# Mutating a minibinder against a nucleoside 2-deoxyribosyltransferase

The surface this binder covers, on a nucleoside 2-deoxyribosyltransferase from Candidatus Paceibacterota, centers on an exposed helix, with loops and part of another helix alongside. It mixes hydrophobic side chains with glycines and acidic groups. The binder is a largely helical protein of 63 residues.

Target sequence: MHDGYIRMNIHLMGSLFDNQAGYAEIAAILESEGHHFVTRYYLERTPKKLEAEKPEEMELFYKKVLSWIKKADFVIFEVSNPCVEVGYDLSIVLSMSKPVLVLYNAEKGAVPYGLRGLHLEKLQVSSYTDKNLKEVLLQALDWASELANIRFDFPLDAEAAEFLDAAATKKQVSRVAFLQQLLEKEKIRGRG

Starting binder: MSEEELREFREALIAPFLEGRSYYDFKKDTQRIIDKYNASQREAFDAFFALADDYEDFRRFRQ

Predicted starting complex, target first:
């Protein structure tokens, strides 16, 4: 972890049928690194099945799914036990310009066949084991952080640098995180 | 499942997505197809992506 790491909004997706313990472990690791999950929908328990017998009810649910994806800086798919709906979701996310990690547990299965030949700059497909999950996630975080943000370098004079250090320390965040918070505040003040 | 049946299954599964059908229609159509071929959810997921190389069409996933 470098000084000035960036807190990301992360969305985790996967089958709702099982593997909630695995999703919780992924979330615990990423939260310990200071990241935030857009929703805990896939993390804490299998939701009651949404009986969308009417088209409008199912379309409203999927608008919510899309809103979670849009809020995320980084999307993770856990596909050790996939379902066809996860395939639809992944195809939608791949049409967006966001870093996407597809994870599968090598001890439980092989990479999804269609993804073996797919090479996209913002897509990483990684296996993991119970022993190396944290290392795989940390490497993916570094990768996603660089792709989710535009790197811009500029000099600071000594006074500006000292102020930045002090202000970030007061807020208990990194220098980069502090600057990003300032930019977000300026956006909210009506610049759009 | 024969090779011909598998190809038919794969094409049927992705057609609603490629045609831009709603999520409701996608779910309804894919469940009917899964039942017709007596497929598992993993088989359906794998089949959904198996045609990406055949169509050279990862760009459809990006729109």
């Amino acid at each position: 972890m470098h000084d000035g790491y960036i807190r990301m909004n992360i969305h985790l997706m996967g089958s709702l049928f099982d593997n909630q313990a695995g999703y919780a472990e992924i979330a615990a690791i990423l939260e310990s690194e200071g990241h935030h999950f857009v929703t805990r929908y896939y993390l804490e328990r299998t939701p009651k099945k949404l009986e969308a017998e009417k088209p409008e009810e199912m379309e409203l649910f999927y608008k919510k799914v899309l809103s979670w994806i849009k809020k995320a800086d980084f999307v993770i798919f856990e596909v050790s036990n996939p379902c066809v709906e996860v395939g639809y979701d992944l195809s939608i996310v791949l049409s967006m310009s966001k870093p996407v990690l597809v994870l599968y547990n090598a001890e439980k299965g092989a990479v999804p066949y269609g993804l073996r030949g797919l090479h996209l700059e913002k897509l990483q497909v990684s296996s993991y084991t119970d022993k190396n999950l944290k290392e795989v996630l940390l490497q993916a975080l570094d990768w996603a952080s660089e792709l989710a943000n535009i790197r811009f370098d500029f000099p600071l004079d000594a006074e500006a640098a000292e102020f930045l250090d002090a202000a970030a320390t007061k807020k208990q965040v990194s220098r980069v995180a502090f600057l990003q918070q300032l930019l977000e505040k300026e956006k909210i003040r009506g610049r759009g | 499942m024969s090779e011909e049946e598998l190809r038919e299954f794969r094409e049927a599964l992705i057609a609603p997505f490629l045609e831009g059908r709603s999520y409701y229609d996608f779910k309804k159509d894919t469940q009917r197809i899964i039942d017709k071929y007596n497929a598992s959810q993993r088989e359906a997921f794998d089949a959904f992506f198996a045609l990406a190389d055949d169509y050279e069409d990862f760009r459809r996933f990006r729109q």

All structures and outcomes here are computed, so each change in binding is a prediction rather than a measurement. Every mutation is made in the binder and judged against the incumbent, the best design so far.

## Valine in place of Arg59

Arg59, in a loop near the binder's C-terminus, makes no steady contact with the target. With valine there, predicted binding is stronger, and the mutant becomes the incumbent. Val59 packs against the target's Leu94 and Ser95. A compact hydrophobic group probably suits the leucine better than a flexible, charged one.

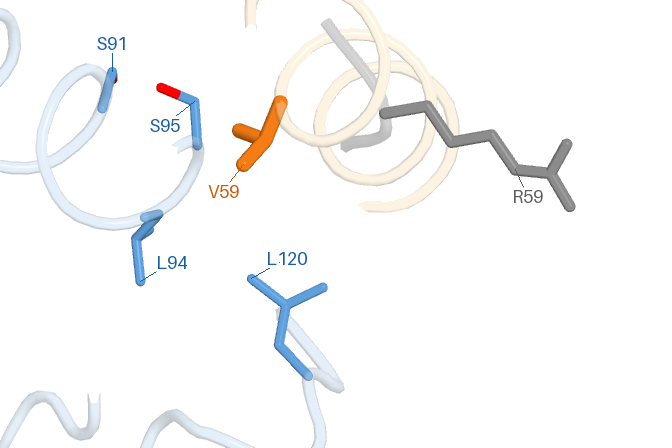
Valine in place of Arg59, with the old side chain gray, the new one orange, and target Ser91, Leu94, Ser95 and Leu120 blue. Throughout, dashed lines are the polar contacts of just the one model drawn; a bond that most other predictions lack is treated as absent in the text.

## Tyrosine in place of Gln41

Gln41, in the binder's third helix, rests on target Cys83 and hydrogen bonds to the backbone of Val84. Tyrosine is predicted to be highly damaging. The mutant has no reliable docked position, perhaps because a rigid ring cannot reproduce the amide's bond.

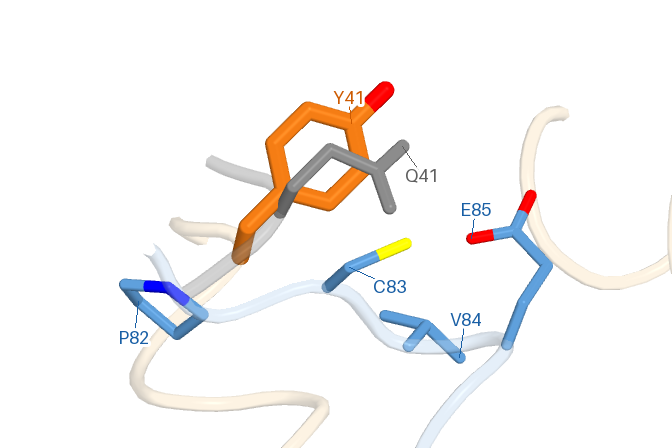
Tyrosine in place of Gln41, beside target Pro82, Cys83, Val84 and Glu85.

## Alanine in place of Phe49

Further along that helix, Phe49 covers target Gly87, Leu90, Gly114 and Leu115. Alanine is predicted to be about neutral, so the incumbent stays. Ala49 reaches only Gly114 and Leu115, but the binder's Phe45 picks up target Leu90 and its Asp46 meets Tyr113, which may offset the missing ring.

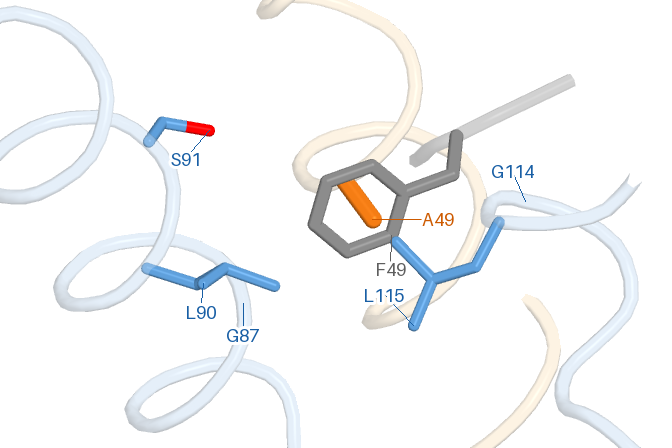
Alanine in place of Phe49, near target Gly87, Leu90, Gly114 and Leu115.

## Tryptophan in place of Gln41

This mutation puts the largest side chain where glutamine meets target Cys83 and the Val84 backbone. The modelled interface deteriorates sharply, and the binder cannot be placed with confidence. Tryptophan can donate a hydrogen bond, but its bulk and geometry are probably unsuitable here.

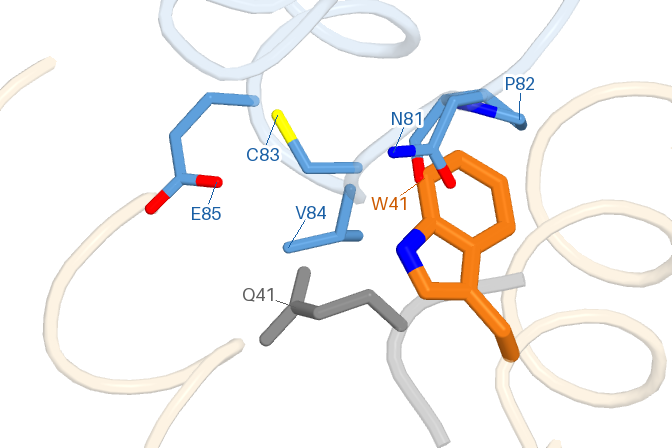
Tryptophan in place of Gln41, overlaid on the earlier pose by target Pro82, Cys83 and Val84.

## Isoleucine in place of Gln41

Isoleucine offers the same target partners, Cys83 and Val84, a smaller, nonpolar group. It is predicted to be strongly deleterious, again leaving the binder's position uncertain. Ring bulk is therefore unlikely to be the whole problem, and loss of the amide is the common thread.

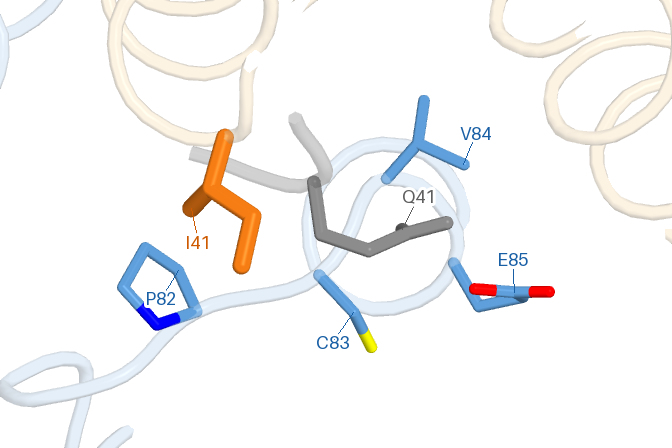
Isoleucine in place of Gln41, overlaid on the earlier pose by target Pro82, Cys83 and Val84.

## Lysine in place of Tyr23

In the binder's second helix, Tyr23 lies against target Met58, Tyr62, Glu85 and Tyr88, with a backbone hydrogen bond to Tyr88. Lysine is predicted to stabilize the complex and is carried forward with Val59. It keeps that bond, still packs on both tyrosines, and forms a salt bridge with target Asp89. Lysine likely fits because its hydrocarbon stem can lie along the rings while its charged tip reaches the acid.

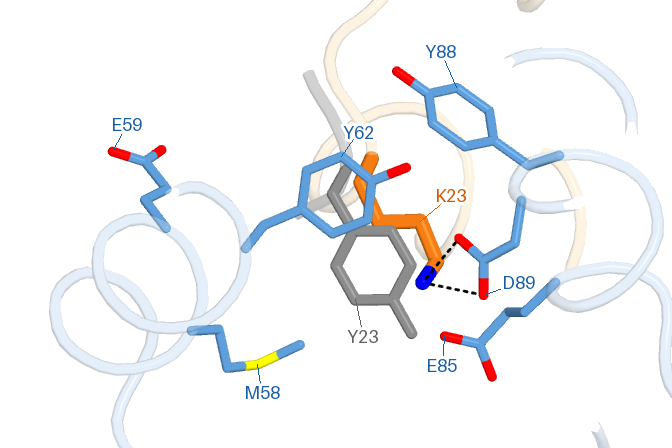
Lysine in place of Tyr23, among target Met58, Tyr62, Glu85, Tyr88 and Asp89.

## Proline in place of Tyr55

The binder's loop residue Tyr55 hydrogen bonds to target Ser91 and packs against both it and Leu118. With proline, predicted binding is weaker. The new residue has no lasting contact with the target, and its restricted backbone may also reshape the loop.

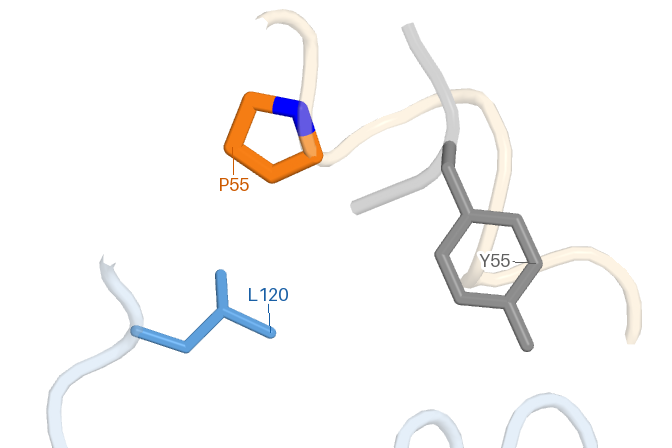
Proline in place of Tyr55, near target Leu120, with the old binder overlaid on the new pose.

## Lysine in place of Arg21

Arg21, in the loop before the binder's second helix, makes a backbone hydrogen bond to target Tyr88. Lysine is predicted to be beneficial, and this mutant takes over as incumbent. The bond is unchanged. Elsewhere, the binder's Phe48 and Phe58 settle on target Ser91, while its Tyr55 leaves Ser91 and Leu118. Nothing at position 21 itself explains the gain.

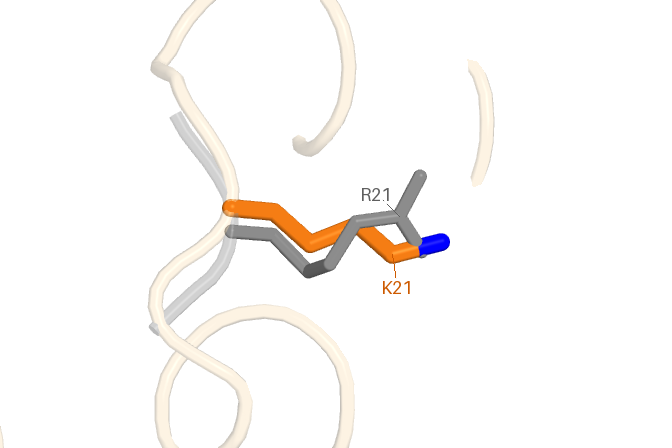
Lysine in place of Arg21, with no target residue close enough to draw.

## Proline in place of Tyr55, with Lys21 present

In the new incumbent, Tyr55 has no steady target partner. Proline is predicted to destabilize the complex. It touches target Leu118, but the binder's Phe48 and Phe58 come away from Ser91. Since proline costs something whether or not the tyrosine contacts the target, an effect on loop shape is plausible.

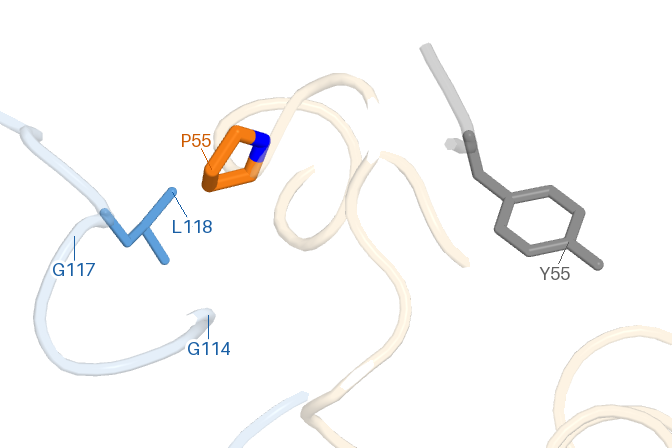
Proline in place of Tyr55, near target Gly114, Gly117 and Leu118, with the old binder overlaid on the new pose.

## Alanine in place of Phe49, with Lys21 and Lys23 present

Phe49 now spans target Gly87, Leu90, Gly114, Leu115 and Leu118. This time alanine is predicted to be severely damaging. It retains only Leu115, and the binder loses backbone hydrogen bonds to target Tyr88 and Ser80. The neighbors apparently no longer compensate, a reminder that a mutation tolerated in one background needs retesting in the next.

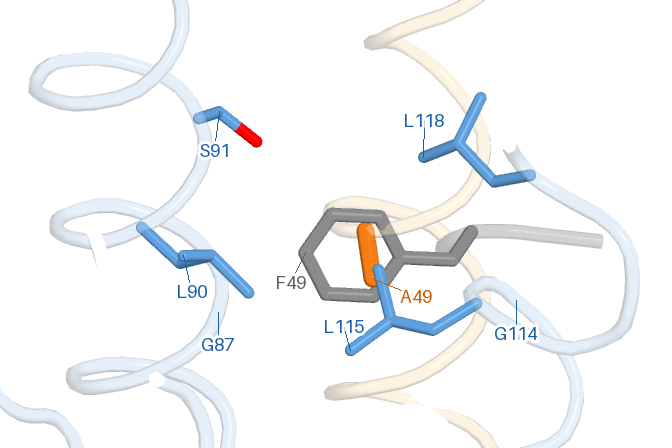
Alanine in place of Phe49, facing target Gly87, Leu90, Gly114, Leu115 and Leu118.

## Leucine in place of Gln41

Leucine is close in size to the glutamine that touches target Cys83 and bonds to the Val84 backbone. Predicted binding is much weaker. Leu41 merely grazes target Pro82, and the binder's Ile34 and Ala44 lose their hold on Val84. The glutamine's hydrogen bond may well position this whole end of the interface.

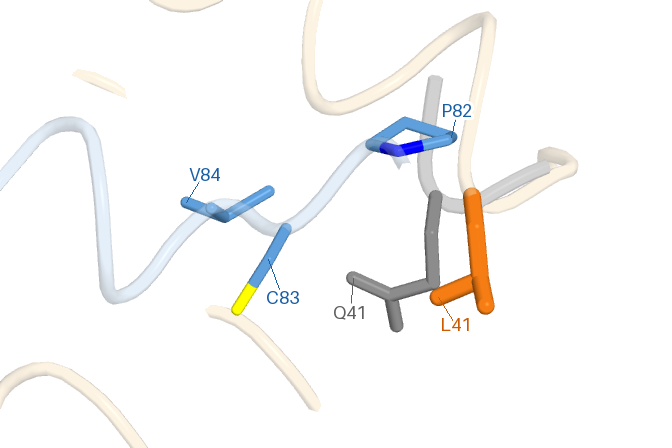
Leucine in place of Gln41, beside target Pro82, Cys83 and Val84.

## Glutamate in place of Asp46

Asp46, in the binder's third helix, hydrogen bonds to the backbone of target Tyr113. The modelled interface deteriorates with glutamate, which packs on target Pro112 and no longer makes the bond. The charge is the same, so the extra methylene probably carries the carboxylate out of position.

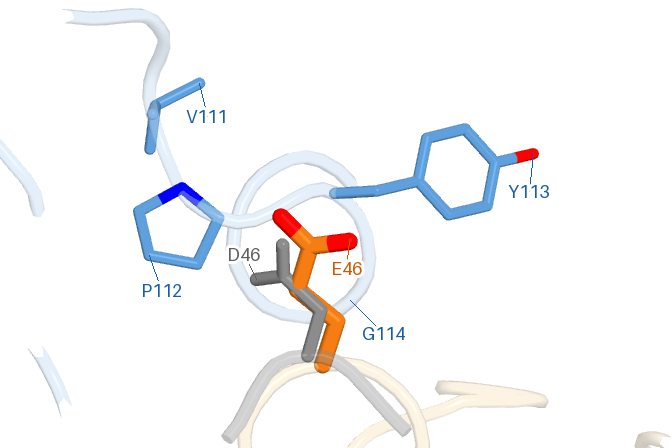
Glutamate in place of Asp46, along target Val111, Pro112, Tyr113 and Gly114.

## Tyrosine in place of Phe49

This mutation adds a hydroxyl to the ring covering target Gly87, Leu90, Gly114, Leu115 and Leu118. It is predicted to be deleterious. Tyr49 gains hydrogen bonds to target Gly87 and Ser91 but leaves Gly114 and Leu118, and the binder's Asp46 loses its bond to Tyr113. The new polar contacts seem not to repay the disturbed packing.

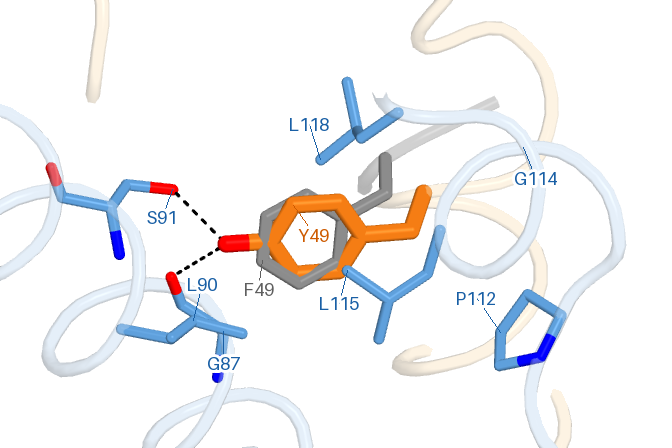
Tyrosine in place of Phe49, among target Gly87, Leu90, Ser91, Gly114, Leu115 and Leu118.

## Tyrosine in place of Phe45

One helical turn earlier, Phe45 nestles among target Val79, Pro82, Cys83, Val86, Gly87 and Leu115. Tyrosine is predicted to destabilize the complex greatly. Its ring meets Pro112 but loses Val79, Gly87 and Leu115, and it finds no hydrogen bond. This hydrophobic pocket appears to demand a close, nonpolar fit.

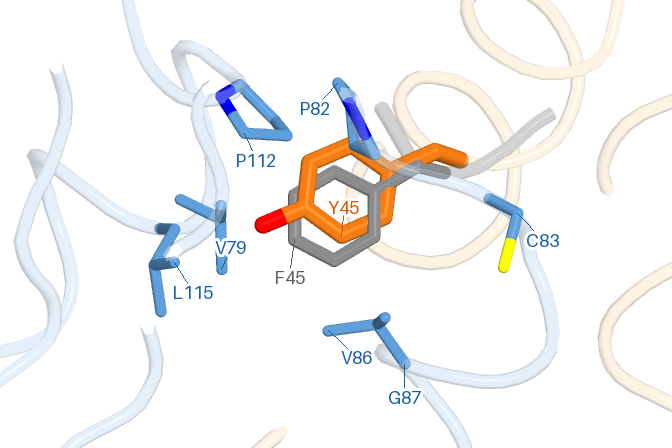
Tyrosine in place of Phe45, amid target Val79, Pro82, Val86, Gly87, Pro112 and Leu115.

## Tyrosine in place of Lys23

In the incumbent, Lys23 packs on target Met58, Tyr62 and Tyr88 and pairs with Asp89. Restoring tyrosine makes predicted binding far weaker. The ring keeps that packing and adds target Glu85, but the salt bridge is gone. Both directions of this swap point to the value of the charge pair.

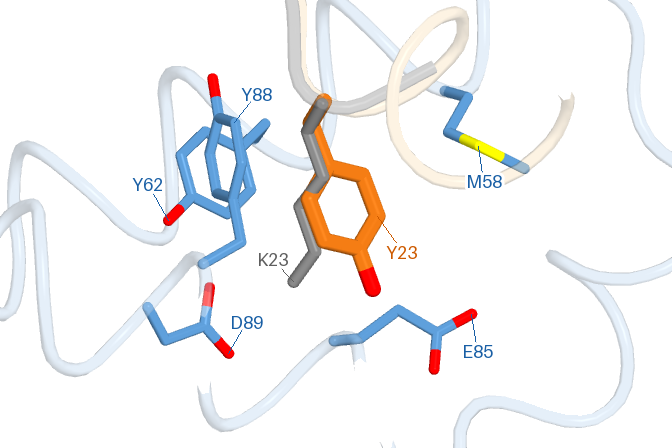
Tyrosine in place of Lys23, among target Met58, Tyr62, Glu85, Tyr88 and Asp89.

## Tryptophan in place of Thr30

Thr30, in the binder's second helix, only brushes target Val84. Tryptophan is predicted to be damaging. It reaches target Val84, Glu85 and Tyr88, but the binder's Phe26 loses Val84, Lys27 loses Glu85, and Lys21 loses its bond to Tyr88. The large ring probably gains its contacts by displacing its neighbors.

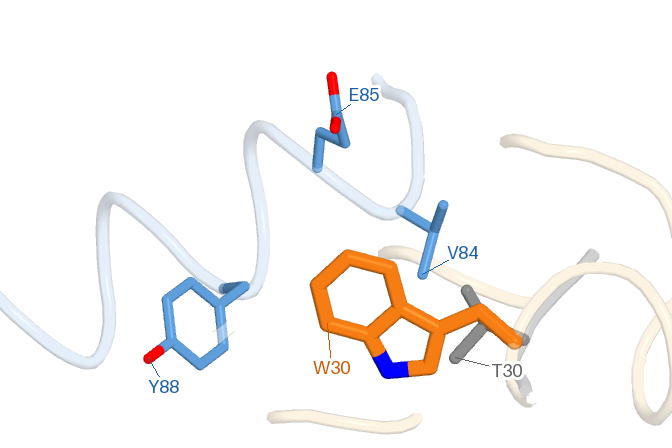
Tryptophan in place of Thr30, facing target Val84, Glu85 and Tyr88.

## Isoleucine in place of Phe26

In the same helix, Phe26 bridges target Val84 and Tyr88. With isoleucine, the modelled interface deteriorates markedly. Only the Tyr88 contact survives, and the binder's Lys21 and Lys23 both lose their backbone bonds to that tyrosine. The broad ring may be needed to hold this stretch in register.

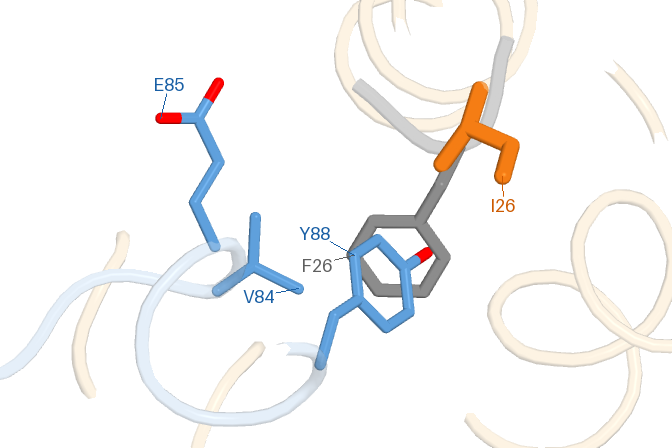
Isoleucine in place of Phe26, facing target Val84, Glu85 and Tyr88.

## Valine in place of Phe45

Valine puts a small hydrophobic group where Phe45 touches target Val79, Pro82, Cys83, Val86, Gly87 and Leu115. It is predicted to be highly deleterious, and no dependable arrangement of the complex emerges. Valine presumably leaves the pocket underfilled. Taken with the tyrosine mutant, this suggests that size and polarity both matter.

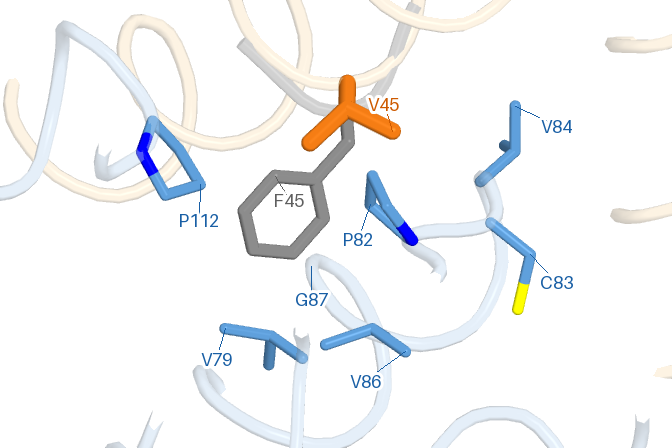
Valine in place of Phe45, amid target Val79, Pro82, Cys83, Val86, Gly87 and Pro112.

## The final design and what the target wants

The best design carries valine in place of Arg59, lysine in place of Tyr23 and lysine in place of Arg21. Its interface is confidently modelled, and its predicted binding is far stronger than that of the starting binder.

Final binder: MSEEELREFREALIAPFLEGKSKYDFKKDTQRIIDKYNASQREAFDAFFALADDYEDFVRFRQ

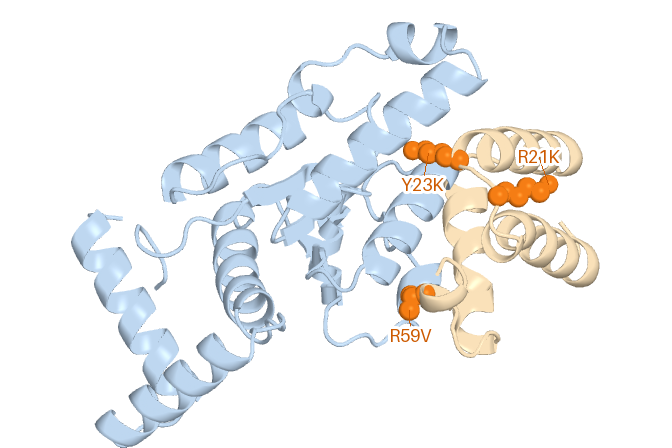
The final complex, with the target pale blue, the binder pale orange, and side chains that differ from the start as orange spheres.

The predictions favor a hydrophobic core of binder phenylalanines: Phe45 in the pocket around target Val79 and Val86, Phe49 over Gly87 and Leu115, and Phe26 across Val84 and Tyr88. Around that core they favor precisely placed polar groups, with Gln41 bonding to the target's Val84 backbone, Asp46 to its Tyr113 backbone, and Lys23 pairing with its Asp89. At the edge, the binder's small hydrophobic Val59 suits target Leu94. Lysine is preferred to arginine at binder position 21, for reasons that remain unclear.

The predictions argue against shrinking these rings in the final design, adding hydroxyls to Phe45 or Phe49, making position 41 aromatic or aliphatic, lengthening Asp46, crowding position 30 with tryptophan, or putting proline at binder position 55. On this surface, an added contact is unlikely to help if it dislodges those already in place.